A phenylalanine sits amid the charged side chains of a helical surface on the target, a four helix bundle protein from the Microgenomates group.

Target sequence: MTNMNTFRFRKFKVYQDSLKFRKEIRYLIDTYFPKKELYLLSDQLLRATNSVILNIAEGTDRSTDKDFANFLNKSQTSINEIVSCFDIALVDNYISEKVHDDYLFKAIHLVDQLTAFRNKLLKFPSK

Starting minibinder, 75 residues: AGEEGRRLLRAVEEAASRGATMAEVVASPEVQRFLDEDALERLRNYAEYAPGASPRAIVQVMSVSIDREVRRLAQ

Folding the sequences together gives this model.
Amino acid sequence: MTNMNTFRFRKFKVYQDSLKFRKEIRYLIDTYFPKKELYLLSDQLLRATNSVILNIAEGTDRSTDKDFANFLNKSQTSINEIVSCFDIALVDNYISEKVHDDYLFKAIHLVDQLTAFRNKLLKFPSK
Amino acid sequence: AGEEGRRLLRAVEEAASRGATMAEVVASPEVQRFLDEDALERLRNYAEYAPGASPRAIVQVMSVSIDREVRRLAQ
């Protein structure tokens, strides 16, 4: 029974999908980003991706649902940074428009999950 | 490209408002009639990646693509 609530964020679909998204981001970097970006754009993109995941986890057991919703908003703003990195990669010709659109879809899907989760917390708060 | 893209966007949005899933939108004759095989393959891949995603996410991506094509043709 204690397993059901211990680390409960691990069971959230959005948390699981954010881990899947990070795997896709590593593939994007490894496939398309030049080595000169290793400690620049590539590092910044991975850090922003990690922040999405970590903010979901950190927010889960905050004392109020409003505070939890604020952490989910931090995850959403980290996705804005990720999309900006996609735009930079497009402008610098590291990725095609097709690849850019494919990863943009993945980012939008995650934003929609975060938005729905946050709206539920704010509309039906339990604490 | 522009006008046909907007008609497709409206069709996808209408289906989404009716509660259609990604799979239902991709399989719909209304959508398939306006898409070439390359575009349909991309939509199938999106549905495989995120089976529970709202078709509205497709609208957002397609809107960006249409806007880029309109700007390119205007130059």
């Amino acid at each position: 029974m204690t397993n059901m609530n211990t680390f409960r964020f691990r069971k959230f679909k959005v948390y699981q999908d954010s881990l899947k998204f990070r795997k896709e981001i590593r593939y994007l970097i490894d496939t398309y980003f030049p080595k000169k970006e290793l400690y620049l754009l590539s590092d910044q993109l991975l850090r922003a991706t990690n922040s999405v995941i970590l903010n979901i986890a950190e927010g889960t057991d905050r004392s109020t649902d409003k505070d939890f919703a604020n952490f989910l908003n931090k995850s959403q703003t980290s996705i804005n940074e990720i999309v900006s990195c996609f735009d930079i990669a497009l402008v610098d010709n590291y990725i095609s428009e097709k690849v850019h659109d494919d990863y943009l879809f993945k980012a939008i899907h995650l934003v929609d999950q975060l938005t729905a989760f946050r709206n539920k917390l704010l509309k039906f708060p339990s604490k | 490209a522009g006008e046909e893209g907007r008609r497709l966007l409206r069709a996808v949005e209408e289906a989404a408002s009716r509660g259609a899933t990604m799979a239902e939108v991709v399989a719909s004759p209304e959508v398939q009639r306006f898409l070439d095989e390359d575009a349909l393959e991309r939509l199938r891949n999106y549905a495989e990646y995120a089976p529970g995603a709202s078709p509205r996410a497709i609208v957002q991506v397609m809107s960006v693509s249409i806007d880029r094509e309109v700007r390119r043709l205007a130059q």

All structures and binding outcomes here are computational estimates, and none has been measured.

## Step 1: Position 46

What does Y46→R do to the starting binder?

Prediction: Predicted affinity is lower. Binder Y46, in helix 4, lies against target F105 and hydrogen-bonds to target D102. Arginine could pair with that aspartate but may cover the phenylalanine less well; its placement is uncertain.

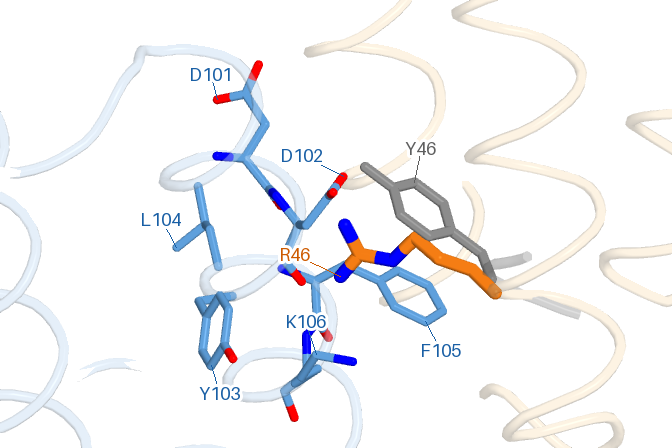
Y46→R overlaid on the earlier pose, with the old side chain gray, the new one orange and target D101 through K106 blue. The close-ups each come from a single predicted structure, whose polar contacts are dashed; only those that persist from model to model count as bonds in the text.

## Step 2: Positions 46 and 50

How does Y46→L + A50→H fare?

Prediction: It scores far below the running best. Leucine removes the aromatic ring, while histidine enlarges a loop residue nestled against target F105 and H109. No reliable complex emerges, and either change could contribute.

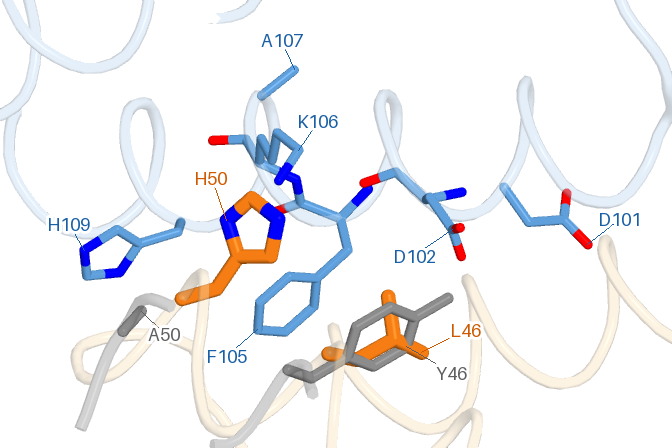
Y46→L + A50→H on the earlier pose, near target D102, F105 and H109.

## Step 3: Helices 4 and 5

What follows from D38→E + I58→A + Q60→G?

Prediction: Predicted affinity is much lower. Originally, binder D38 forms a salt bridge with target K98, I58 grazes target F105, and Q60 rests on target I108. Glycine removes that last side chain and may loosen helix 5, but the new arrangement is uncertain and no change is isolated.

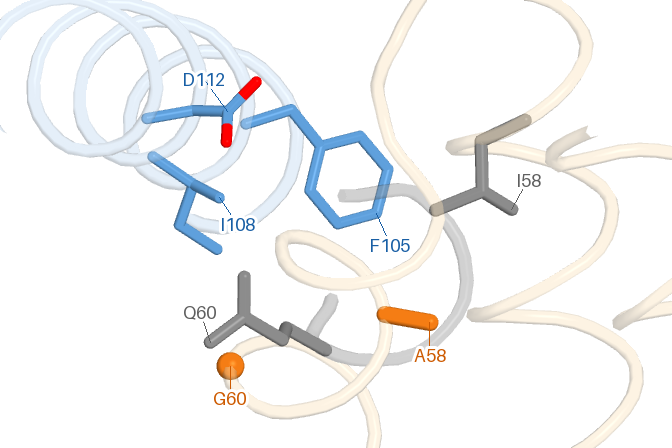
Q60→G and I58→A beside target F105, I108 and D112.

## Step 4: Leucine at 46

What about Y46→L alone?

Prediction: This scores far below the running best, with no dependable placement on the target. Leucine is thus damaging even without the histidine of step 2. Hydrophobicity alone seems insufficient here, and tyrosine's broad ring may suit target F105 better.

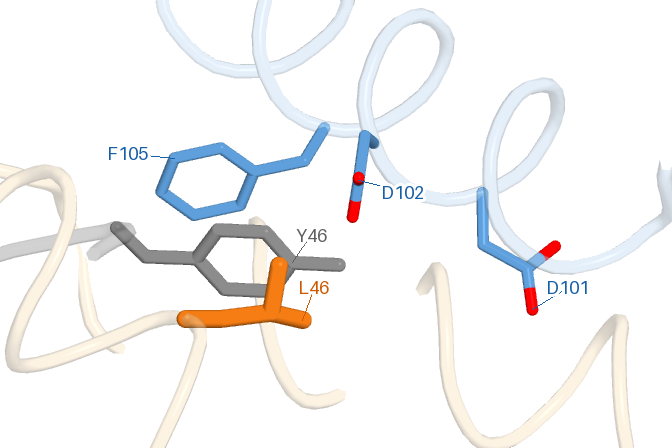
Y46→L beside target D101, D102 and F105.

## Step 5: Positions 2, 14 and 45

Does G2→S + E14→R + N45→S make a difference?

Prediction: Predicted affinity is higher, and all three changes carry forward. They lie in the binder's opening loop, helix 1 and helix 4, respectively. None touches the target consistently before or after, so contacts do not explain the gain.

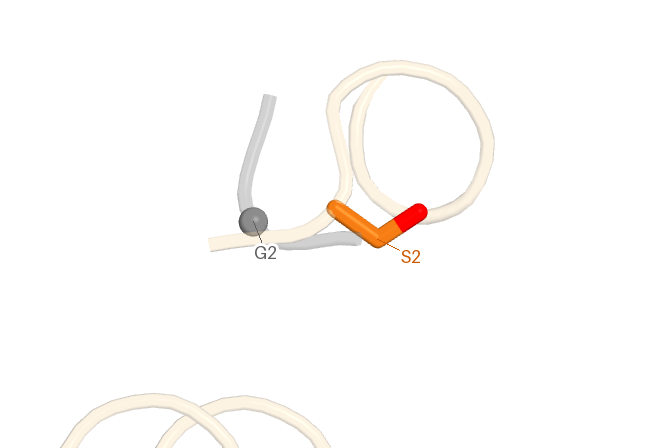
G2→S, with no target residue close enough to draw.

## Step 6: Positions 50, 61 and 68

Where does A50→G + V61→Q + R68→K land?

Prediction: Far below the running best. In binder helix 5, V61 sits against target D101, L104 and F105, while R68 forms salt bridges with target E97 and D101. Glutamine brings a polar group to a largely hydrophobic patch, lysine may span the acids less well, and glycine may slacken the loop. Without a trustworthy complex, each remains only a possible cause.

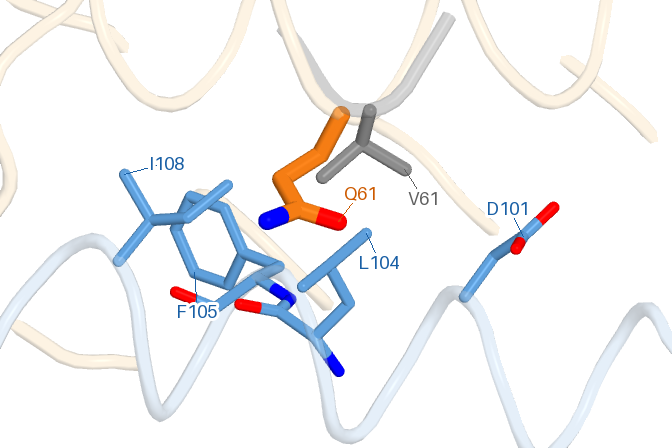
V61→Q on the earlier pose, among target D101, L104, F105 and I108.

## Step 7: Positions 22 and 50

What is the effect of M22→L + A50→I?

Prediction: The pair lowers predicted affinity. Binder M22, in helix 2, and A50 both touch target F105 beforehand. Branched replacements may fit poorly around that ring, though their positions cannot be established.

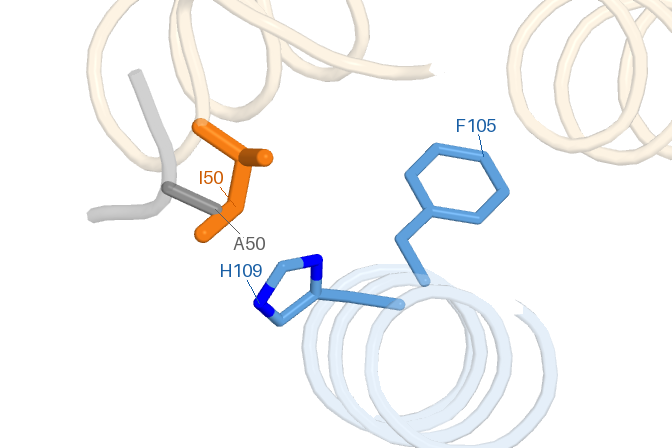
A50→I beside target F105 and H109.

## Step 8: Position 64

How does V64→R, in helix 5, compare?

Prediction: It scores below the running best. Valine only brushes target D101 and L104, whereas arginine hydrogen-bonds to target H100. Elsewhere, binder R42 switches from target D102 to D101, and binder Y49 trades a hydrogen bond with target K20 for one with E24. The rearrangement may cost more than the added bond supplies.

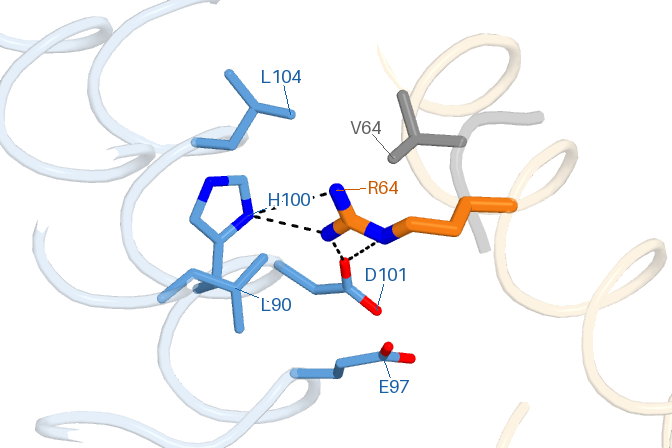
V64→R among target L90, E97, H100, D101 and L104.

## Step 9: Position 58

What happens with I58→L?

Prediction: Predicted affinity is much higher, making this the running best. Both isomers only graze target F105 from helix 5. Binder R42 gains a hydrogen bond to the backbone of target K98, and binder A53 leaves target H109. These small shifts hardly explain the gain; leucine's greater preference for helices may contribute.

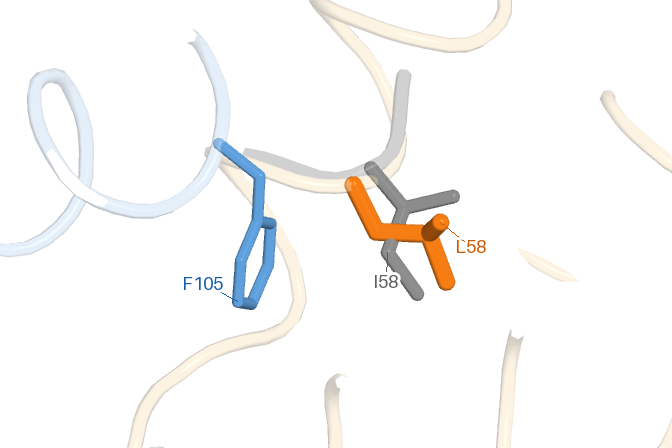
I58→L near target F105.

## Step 10: Positions 42 and 59

What does R42→G + V59→R bring?

Prediction: It scores above the running best, and both changes stay. Binder R42 pairs with target D102 but also lies near the like-charged target K98. With glycine there, the binder shifts and its E41 forms a salt bridge with K98, while its M22 leaves target F105 and its Y46 leaves D102. Relief of repulsion is plausible, but position 59, which has no lasting target contact as either residue, could also matter.

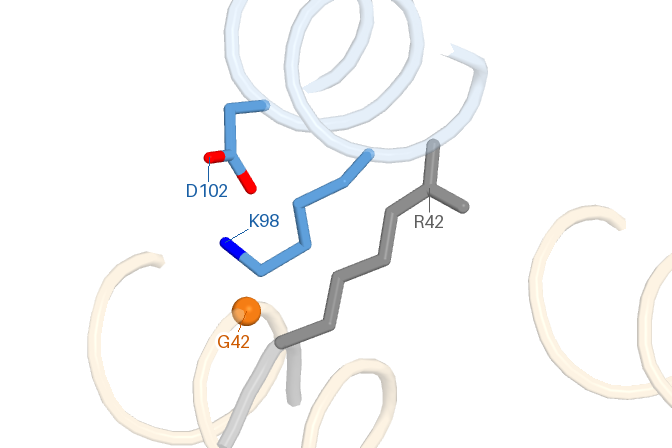
R42→G near target K98 and D102, with the old binder overlaid on the new pose.

## Step 11: Position 62

Does M62→A alter the picture?

Prediction: Predicted affinity is about the same, so methionine stays. Neither side chain at this helix 5 position engages the target steadily.

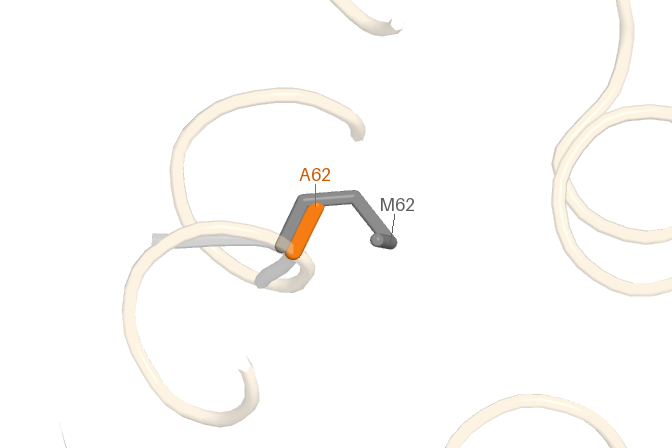
M62→A, with no target residue within drawing range.

## Step 12: Positions 1, 11 and 44

How does A1→S + A11→L + R44→S perform?

Prediction: It falls far below the running best and cannot be placed reliably. None of the original residues has a steady target contact, so contacts offer no explanation. Binder helix 1 or 4 may be disturbed.

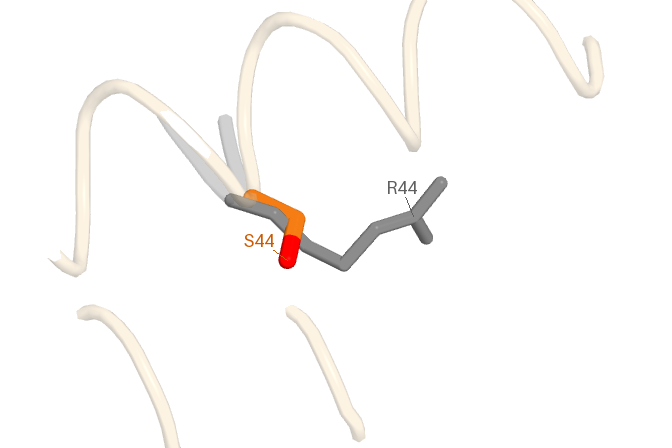
R44→S on the earlier pose, with no target residue nearby.

## Step 13: Position 1

And A1→S by itself?

Prediction: It scores roughly level with the running best and is not kept. The binder's first residue still makes no lasting contact. This points to A11→L, R44→S or both as the likely trouble in step 12.

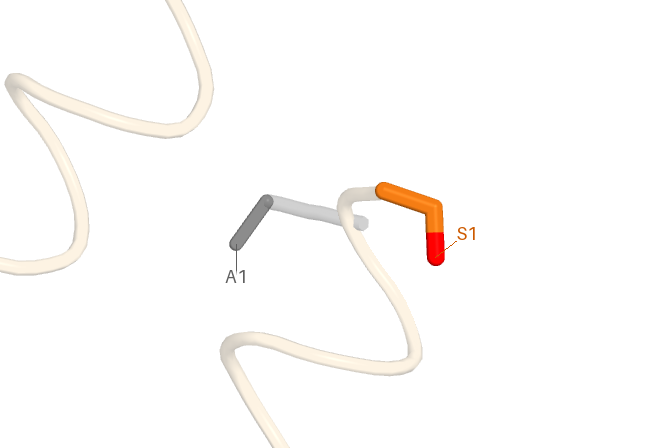
A1→S, with the old binder on the new pose and no target residue nearby.

## Step 14: Positions 38, 41 and 68

What comes of D38→A + E41→D + R68→Q?

Prediction: Predicted affinity is far lower. The salt bridges from binder E41 to target K98 and from binder R68 to target E97 and D101 disappear. The binder sits differently, with its D41 pairing with target K13 and its A38 touching target D112. Together, the original charges probably help set its orientation.

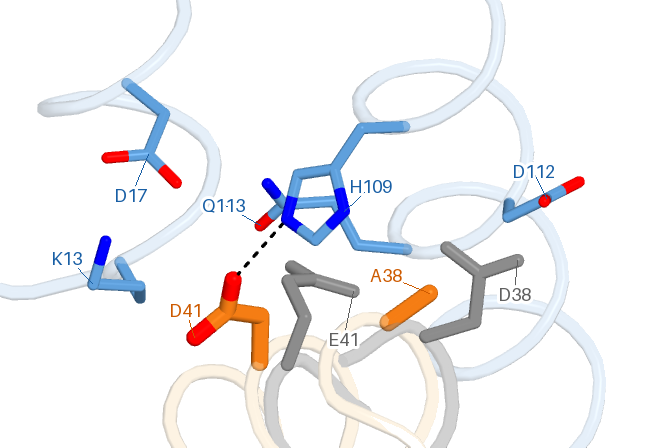
E41→D and D38→A near target K13, H109 and D112, with the old binder on the new pose.

## Step 15: Loop positions 50 and 54

How does A50→W + S54→K turn out?

Prediction: The variant scores far below the running best. Before the changes, binder A50 rests on target H109 and binder S54 hydrogen-bonds to target D112. Tryptophan may crowd the loop, and lysine, despite its complementary charge, may not reproduce serine's close fit. The modelled complex is too uncertain to tell.

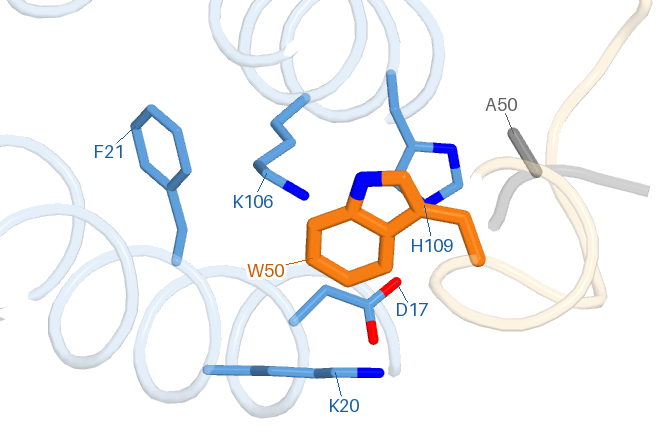
A50→W among target D17, K20, F21, K106 and H109.

## Step 16: Positions 46 and 64

What results from Y46→F + V64→R?

Prediction: Much lower predicted affinity. Binder F46 still meets target F105, but position 64 gives up packing against target L104 and F105 for a hydrogen bond to H100 and a salt bridge with D101. Binder Y49 also loses its hydrogen bond to target E24. Step 8 casts suspicion on arginine, though losing tyrosine's hydroxyl may add to the cost.

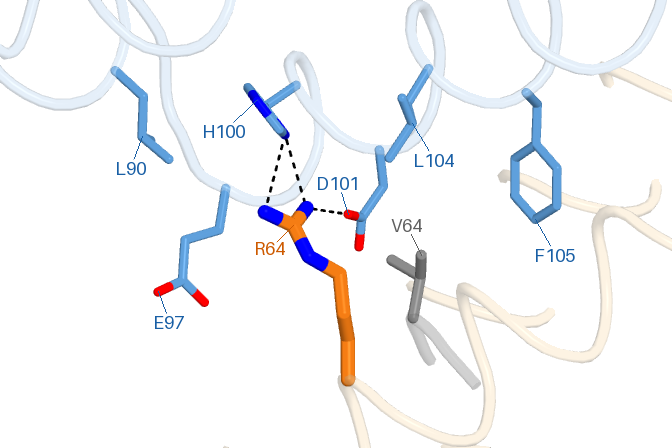
V64→R near target H100, D101, L104 and F105.

## What the target wants

The overall best comes from step 10. It carries G2→S + E14→R + R42→G + N45→S + I58→L + V59→R, with a confidently modelled interface and predicted affinity far above the start.

Final sequence: ASEEGRRLLRAVERAASRGATMAEVVASPEVQRFLDEDALEGLRSYAEYAPGASPRALRQVMSVSIDREVRRLAQ

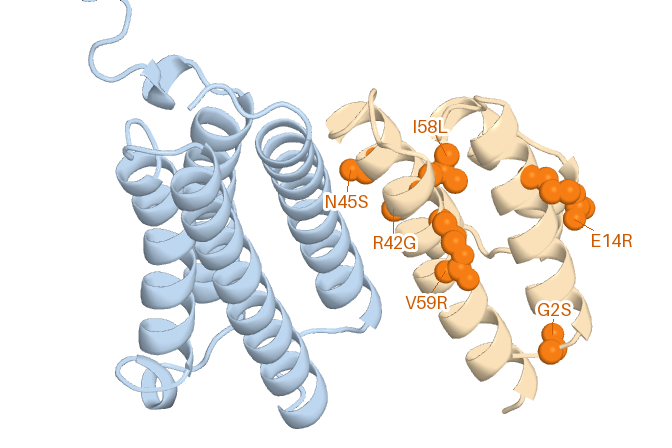
The final complex, with the target pale blue, the binder pale orange and side chains that differ from the start as orange spheres.

The predictions favor hydrophobic cover for target L104, F105 and I108, supplied by binder L43, Y46, V61 and V64, with leucine at 58 on the fringe. Around that patch, they favor polar partners: binder E41 for target K98, R68 for target E97 and D101, Y49 for target E24, and S54 for target D112.

They disfavor leucine or arginine at binder position 46 and arginine at 64. Alanine at 50, against target H109, looks safest, although every replacement there comes with other changes. Positions with little or no target contact also deserve care, since changes there can move predicted affinity sharply in either direction.